Our starting design was a helical minibinder of 76 residues, modelled against the double-headed protease inhibitor of the submandibular gland of placental mammals.

The target sequence was: ASPPEVNCSQYNRKGSGIACSKQLKPICGIDHKTYSNECMFCLLNQNKQFQIRKLYDDKCQIECTNYSAICTMEYFPLCGSDGKVYSNKCSFCNEVVKRRGTLFLAKYGQCK

The binder began as: MSEEERRLMEEFKELLRFLEFPKESLDERFVNEILKAESIEELFRIFRKYKDKLKKEDPESYDFFEFMFEQLERRR

Modelled complex:
Amino acid sequence: ASPPEVNCSQYNRKGSGIACSKQLKPICGIDHKTYSNECMFCLLNQNKQFQIRKLYDDKCQIECTNYSAICTMEYFPLCGSDGKVYSNKCSFCNEVVKRRGTLFLAKYGQCK
Amino acid sequence: MSEEERRLMEEFKELLRFLEFPKESLDERFVNEILKAESIEELFRIFRKYKDKLKKEDPESYDFFEFMFEQLERRR
Repeated sequence: ASPPEVNCSQYNRKGSGIACSKQLKPICGIDHKTYSNECMFCLLNQNKQFQIRKLYDDKCQIECTNYSAICTMEYFPLCGSDGKVYSNKCSFCNEVVKRRGTLFLAKYGQCK
Repeated sequence: MSEEERRLMEEFKELLRFLEFPKESLDERFVNEILKAESIEELFRIFRKYKDKLKKEDPESYDFFEFMFEQLERRR
């Protein structure tokens, strides 16, 4: 089964200056970045070479940033969608960035 | 400023370009200053400069921009 789909076609009109509202209805993308609303999600991602899908309708539980390869040694395990356990958020987010949106959090903790 | 910070700053600015503002509004003036900033620290300085007036005159815009700056801080 796929993550929920977002209908971005209403926002991606060619030749129009589409503007987003300032309404806060945050969503979390599969890239683990929080978007202020669906319009912002769709317009920021309209030119990406890979599909960014919505994970859920809230701000992200795990917010990923552009991490360097240097991570703290903190242990707080996360189970990735690939079935692997990541030792901490930094490690997980570095892989999310490296894979460009093909890895997402399956659950906190071990993968069982 | 690192290359990662530059990318973060430019992505933040791109988000603001999706918003529409009435001509000569407080929002337009704020965003125009933001788009000219050359560092993430300057982005925060400009927000601090405008925040009280935004909060008083346009609470919805204040809430929206505050959320954006909160996410920017979480991503630094």

All the structures and binding effects here were computed rather than measured, and they may be mistaken.

The binder sat mainly on its first and fourth helices. From helix 1, Leu15 and Phe18 covered a hydrophobic patch formed by the target's Met40, Leu43 and Leu44. From helix 4, Phe64 and Phe67 lay around the target's Leu24 and Ser36. The binder's Asp27 and Ser61 held the target's Lys22, while its Arg75 paired with the target's Glu63. Each new design was made by mutating the best design so far.

We began with p.Pro59Arg, in helix 4, where the proline had no steady contact with the target. The mutation was expected to improve binding, and it was kept. Arginine found no steady partner either, although the binder's Glu60 now rested against the target's Lys22 and its Ser61 lost the hydrogen bond to that lysine. These contacts did not readily explain the gain.

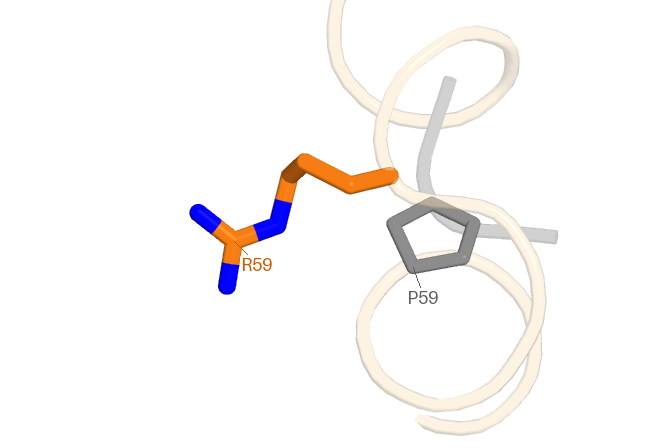
The site of p.Pro59Arg, with the old side chain gray and the new one orange; target residues, blue in the close-ups, are too distant to appear here. In every panel, a dashed line is a polar contact in that particular model; the text goes by what most predictions agree on, which may be fewer bonds.

Next came p.Phe18Trp. The phenylalanine lay against the target's Met40, Leu43 and Leu44, and shared a backbone hydrogen bond with its Cys20. As a result of the mutation, predicted affinity decreased. The binder could no longer be placed reliably, perhaps because the larger indole did not fit beside that backbone pairing.

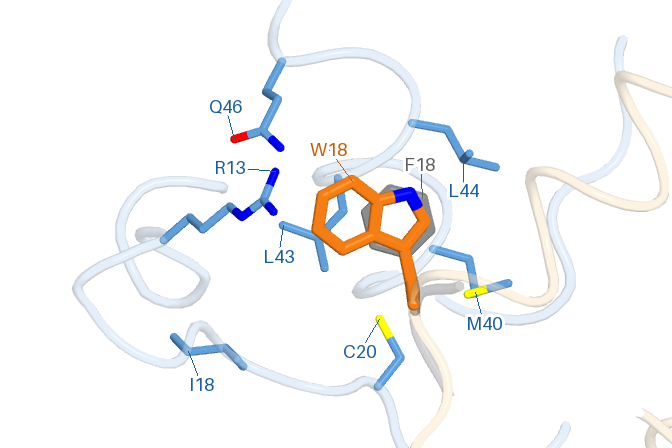
The site of p.Phe18Trp, with target Cys20, Met40, Leu43 and Leu44.

The mutation p.Gln71Arg replaced a helix 4 glutamine that leaned on the target's Thr34. Here the binder ended up binding far worse in the prediction. No trustworthy arrangement emerged, but a long, positive side chain may have been unwelcome near the target's Lys59.

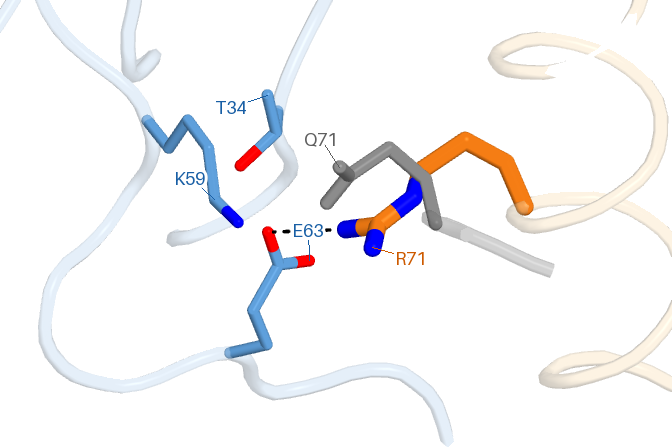
The site of p.Gln71Arg, with target Thr34, Lys59 and Glu63.

One turn back, p.Phe67Tyr added a hydroxyl to a ring that touched the target's Leu24, Pro26, Thr34, Ser36 and Lys59. This design's computed binding was far weaker than that of the best design so far. Its position on the target was uncertain. Plausibly the hydroxyl crowded a snug site, or was buried without a partner.

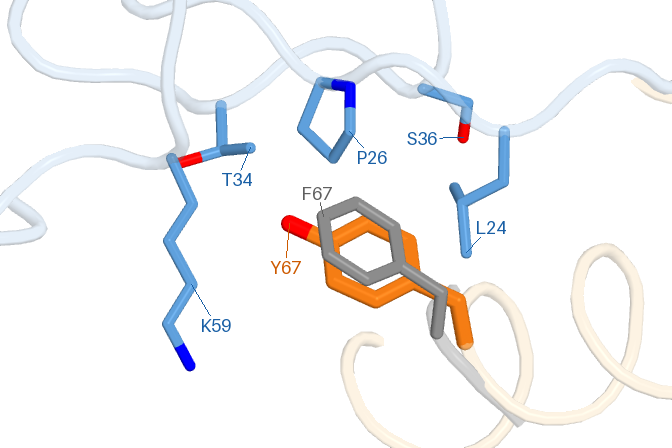
The site of p.Phe67Tyr, with target Leu24, Pro26, Thr34, Ser36 and Lys59.

With p.Phe64Tyr, the same substitution went onto a ring lying against the target's Lys22 and Ser36. The predicted change in binding was an increase, and the mutation was carried forward. Tyrosine preserved those contacts, reached the target's Leu24 and formed a hydrogen bond with its Ser36. This hydroxyl had a partner, which probably repaid the cost of leaving water.

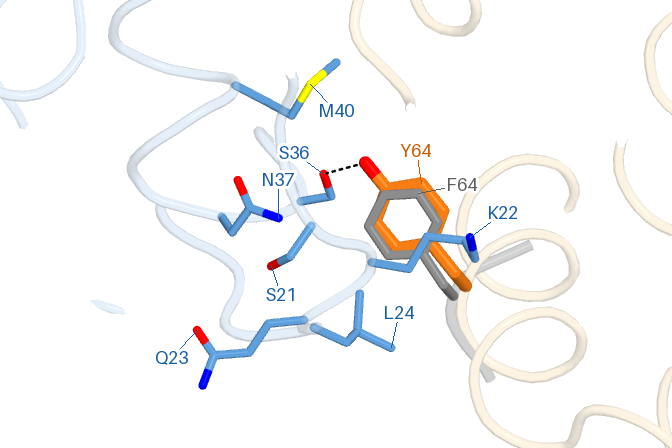
The site of p.Phe64Tyr, with target Lys22, Leu24 and Ser36.

In helix 1, p.Arg7Ser shortened a residue that only grazed the target's Asn66. This design was predicted to bind about as strongly as the best design so far, and was not kept. Serine made no lasting contact, suggesting that the position mattered little. New contacts elsewhere, including a salt bridge from binder Glu11 to target Lys33, brought no evident benefit.

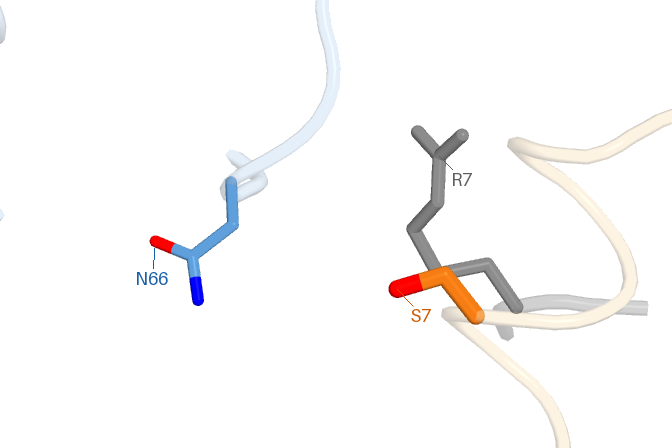
The site of p.Arg7Ser, with target Asn66.

Then p.Tyr64Ala replaced the ring that touched the target's Lys22 and Leu24 and hydrogen-bonded to its Ser36. The mutation was expected to weaken binding greatly. It left no dependable model of the complex, presumably because a methyl group could neither fill the space nor supply the hydrogen bond.

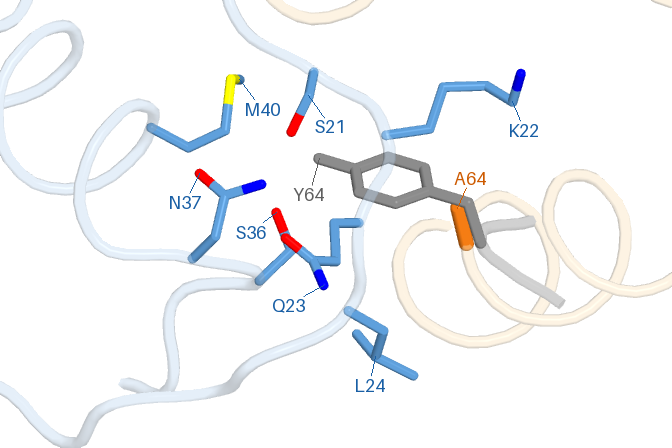
The site of p.Tyr64Ala, with target Lys22, Leu24 and Ser36.

The design p.Glu20Met/p.Glu60His changed a loop glutamate resting on the target's Ala19 and a helix 4 glutamate resting on its Lys22. As a result, modelled affinity fell sharply, and the binder had no convincing placement. Removing negative charge near the target's Lys22 may have hurt, though neither mutation was tested alone.

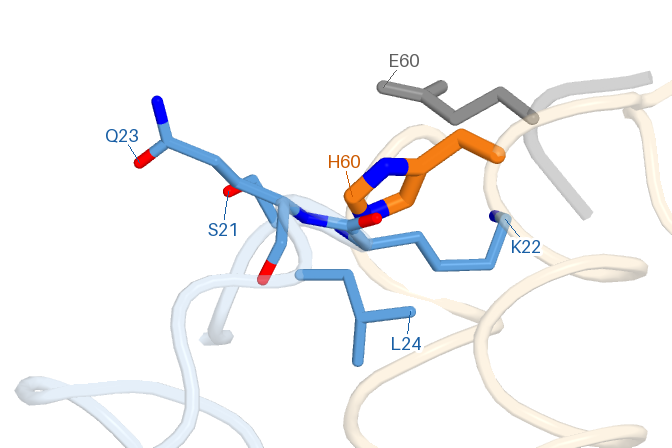
The site of p.Glu60His, overlaid on the earlier design's pose, with target Ser21, Lys22, Gln23 and Leu24.

Along helix 4 came p.Glu60Gln/p.Asp63Met/p.Glu70Trp/p.Arg75His. The first three residues had, respectively, touched the target's Lys22, brushed its Leu24 and formed a salt bridge with its Lys59. The arginine had paired with the target's Glu63, touched its Thr65 and hydrogen-bonded to its Thr34 backbone. This binder ended up with worse predicted binding. Its Trp70 merely lay against target Lys59, while its His75 hydrogen-bonded to target Glu63 and no longer reached that backbone. Giving up the salt bridges was a possible cause, but no single mutation could be blamed.

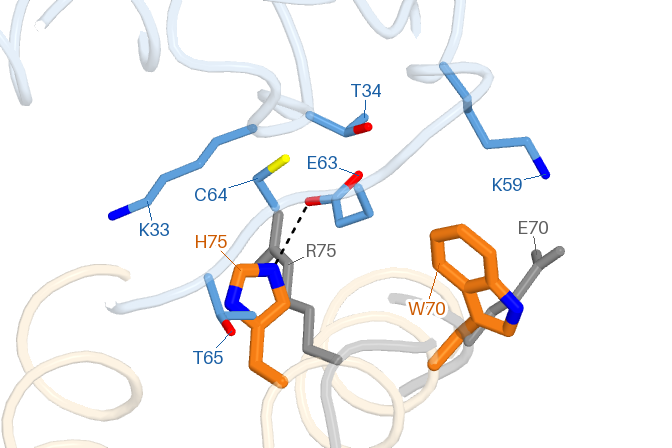
The sites of p.Glu70Trp/p.Arg75His, with target Thr34, Lys59, Glu63 and Thr65.

In p.Leu8Tyr/p.Glu60Lys/p.Tyr64Leu/p.Phe67Leu, the original leucine had no regular target contact, the glutamate touched the target's Lys22, and both rings covered its Leu24 and Ser36. Computed binding was far weaker than that of the best design so far, with no reliable pose to inspect. Leucines may have covered less surface than the rings, and the new lysine may have repelled the target's Lys22.

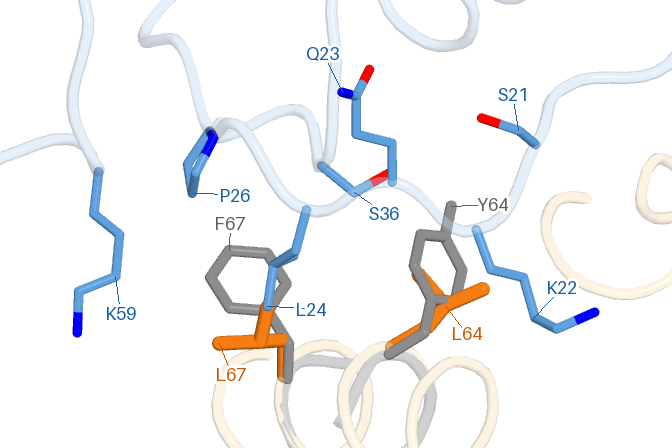
The sites of p.Tyr64Leu/p.Phe67Leu, overlaid on the earlier design's pose, with target Lys22, Leu24, Pro26 and Ser36.

The design p.Phe18Met/p.Tyr64Met/p.Phe67Tyr/p.Arg74Glu altered the ring on the target's hydrophobic patch, both rings by its Leu24, and an arginine that engaged its Glu63 and Cys60 backbone. The predicted change in binding was a decrease. Both methionines preserved the packing, but the hydrogen bond to target Ser36 disappeared. The binder's Tyr67 touched only the target's Leu24 and Ser36, and its Glu74 just skimmed the target's Asn66. Any of these losses could have contributed.

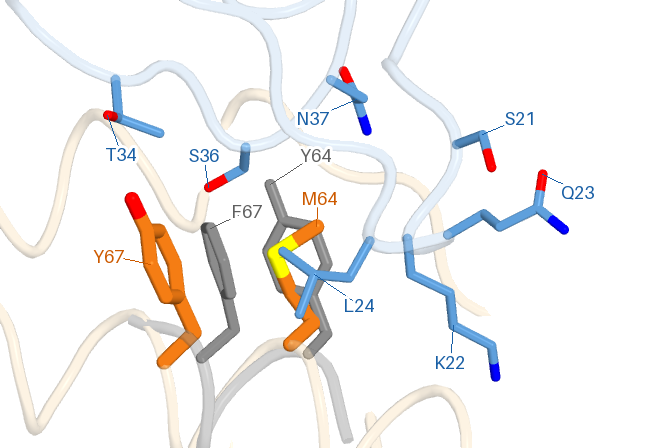
The sites of p.Tyr64Met/p.Phe67Tyr, with target Lys22, Leu24, Thr34 and Ser36.

Near the start of helix 1, p.Glu4Arg/p.Glu5Asp changed two glutamates that had no steady target contact at this stage. The design was predicted to bind more strongly than the best design so far, and both mutations stayed. The arginine brushed the target's Thr65 and Tyr67, while the aspartate remained unengaged. Elsewhere, binder Glu11 paired with target Lys33, binder Ser61 regained its hydrogen bond to target Lys22, and the backbone of binder Arg74 bonded to target Lys89. A subtle reseating may have helped, although some of these contacts had appeared with p.Arg7Ser to no advantage.

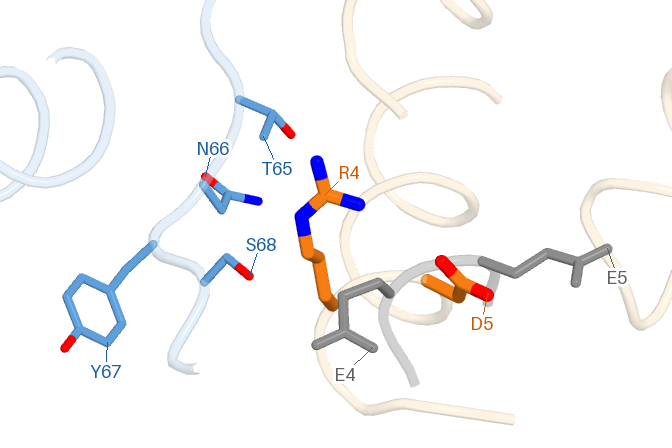
The sites of p.Glu4Arg/p.Glu5Asp, with target Thr65, Asn66, Tyr67 and Ser68.

With p.Leu15Met/p.Phe18His we returned to the hydrophobic patch, where both old residues touched the target's Met40 and Leu44, and the phenylalanine also met its Leu43 and Cys20. The pair was expected to leave binding about as it was, and was set aside. Methionine took over the leucine's contacts; histidine kept the backbone bond to target Cys20 but packed only against target Leu43. New contacts, such as binder Glu11 against target Leu44, may have compensated.

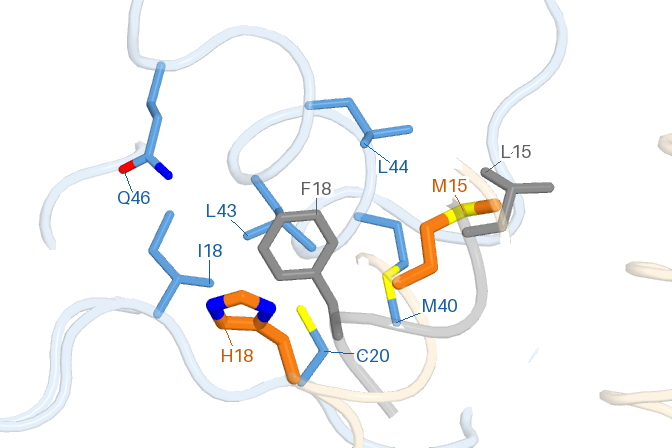
The sites of p.Leu15Met/p.Phe18His, with target Cys20, Met40, Leu43 and Leu44.

The reversal p.Tyr64Phe removed the hydroxyl that bonded to the target's Ser36. As a result, predicted affinity decreased. The ring still met the target's Lys22 and Ser36 but lost its Leu24 contact, and binder Ser61 lost its hydrogen bond to target Lys22. Testing the exchange in both directions strengthened the case for the hydroxyl.

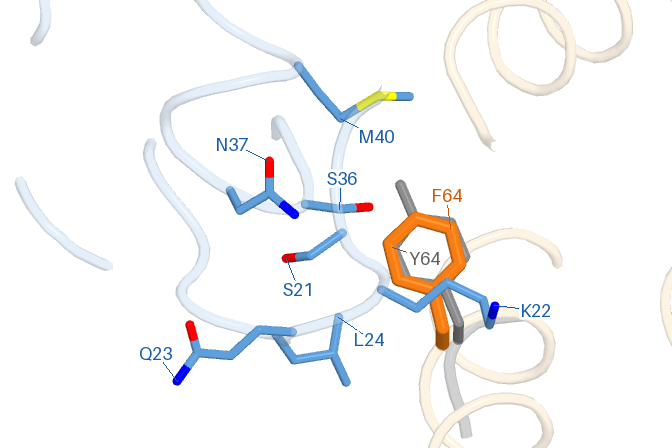
The site of p.Tyr64Phe, with target Lys22, Leu24 and Ser36.

Nearby, p.Ser61Gln lengthened the residue that touched and hydrogen-bonded to the target's Lys22. The binder ended up with far worse predicted binding and could not be positioned with confidence. Glutamine can also accept a hydrogen bond, so the likelier difficulty was its size.

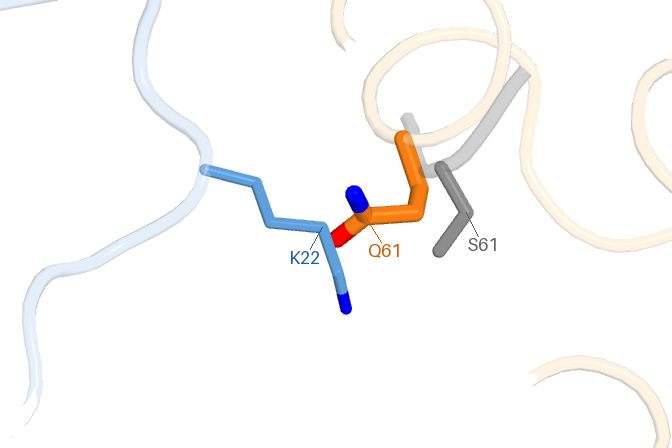
The site of p.Ser61Gln, overlaid on the earlier design's pose, with target Lys22.

The design p.Leu15Met/p.Phe18His/p.Ile40Val/p.Met68Leu combined the earlier pair on the hydrophobic patch with mutations in helices 3 and 4, at residues lacking steady target contacts. Its computed binding was stronger than that of the best design so far, and all four mutations were kept. The pair sat as it had before, the valine remained out of contact, and the new leucine grazed the target's Ser36. Binder Glu20 gained a salt bridge to target Arg13, while binder Glu70 lost its bridge to target Lys59. Since the pair alone had been neutral, one or both additions seemed to matter, perhaps by adjusting how the binder's helices packed.

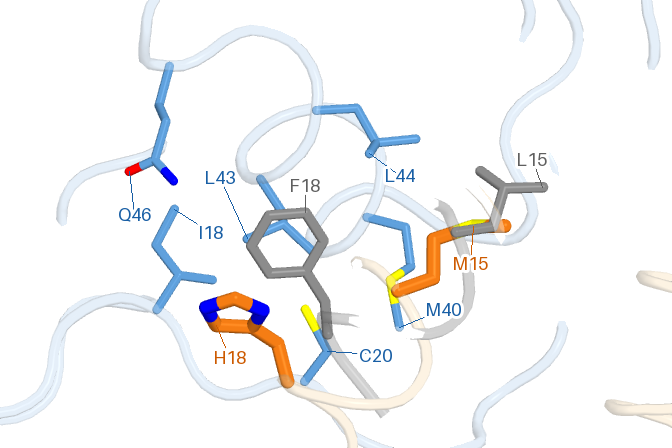
The sites of p.Leu15Met/p.Phe18His within the four-mutation design, with target Cys20, Met40, Leu43 and Leu44.

Then p.Glu66Arg reversed a charge in helix 4, at a residue with no stable partner on the target. The predicted change in binding was essentially none, so glutamate stayed. Arginine found no partner either, and was probably too distant for its charge to matter.

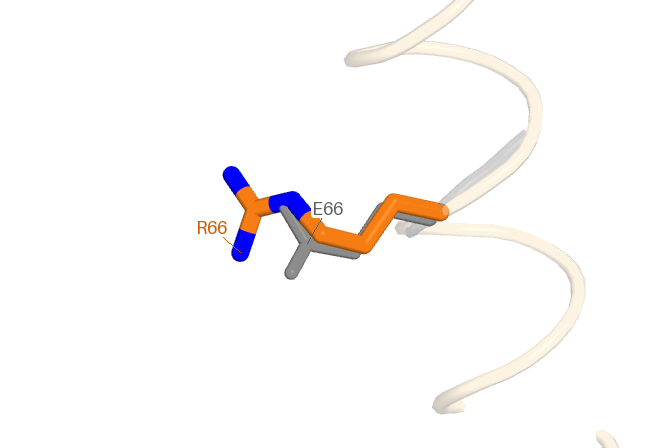
The site of p.Glu66Arg, with no target residue near enough to draw.

In helix 3, p.Leu54Phe enlarged another residue away from the interface. This design was modelled to bind about as strongly as the best design so far, and was not adopted. The ring made no lasting target contact, and added packing between binder Asp27 and target Lys22 apparently counted for little.

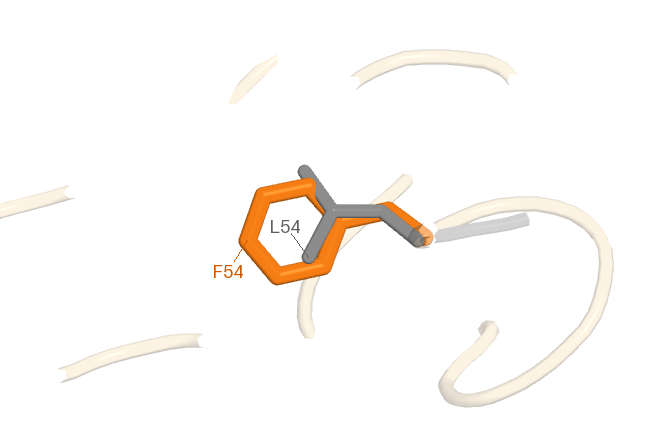
The site of p.Leu54Phe, with no target residue near enough to draw.

The mutation p.Glu38Asn removed a charge from a loop residue that did not engage the target. It was expected to leave binding much as it was, and was not retained. Asparagine likewise stayed clear, which probably explained the result, although binder Arg4 now lay against target Asn66.

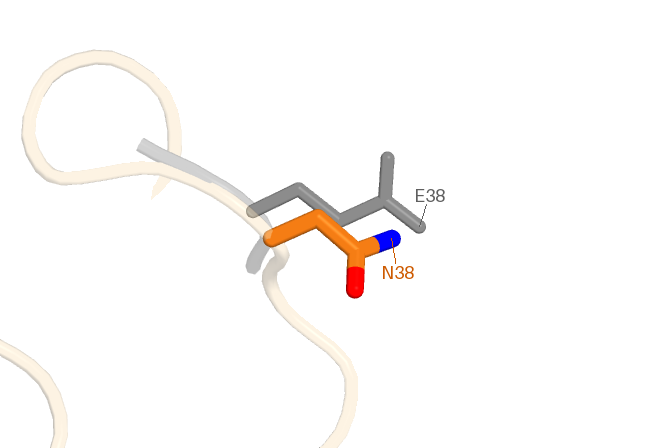
The site of p.Glu38Asn, with no target residue near enough to draw.

The best design overall therefore carried p.Glu4Arg/p.Glu5Asp/p.Leu15Met/p.Phe18His/p.Ile40Val/p.Pro59Arg/p.Phe64Tyr/p.Met68Leu. It was predicted to bind far better than the starting design, with moderate confidence in the modelled interface.

Its sequence was: MSERDRRLMEEFKEMLRHLEFPKESLDERFVNEILKAESVEELFRIFRKYKDKLKKEDRESYDYFEFLFEQLERRR

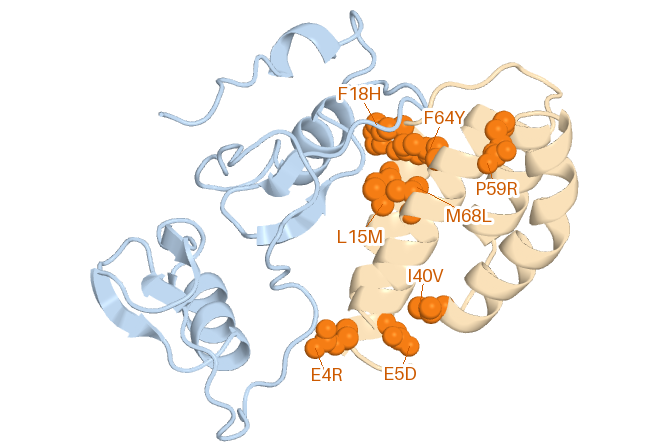
The whole final complex, with the target pale blue, the binder pale orange and the side chains that differ from the start as orange spheres.

So what did this target want from a binder? The predictions favored two aromatic residues on helix 4, over the target's Leu24 and Ser36: tyrosine at binder position 64, where the hydroxyl had a partner, and phenylalanine at 67. They favored a small serine at binder position 61, meeting the target's Lys22 alongside the binder's acidic Asp27, Asp58 and Glu60. On the target's hydrophobic patch, binder positions 15 and 18 accepted either leucine with phenylalanine or methionine with histidine, both preserving the backbone bond to target Cys20. Gains also came from outside these central contacts, with arginine at binder position 59 and the arginine and aspartate pair at 4 and 5, for less certain reasons.

The predictions argued against tryptophan at binder position 18, glutamine at 61, alanine at 64, tyrosine at 67 and arginine at 71. More tentatively, because the mutations came in groups, they favored keeping the binder's glutamates at 20 and 60 and its arginines at 74 and 75.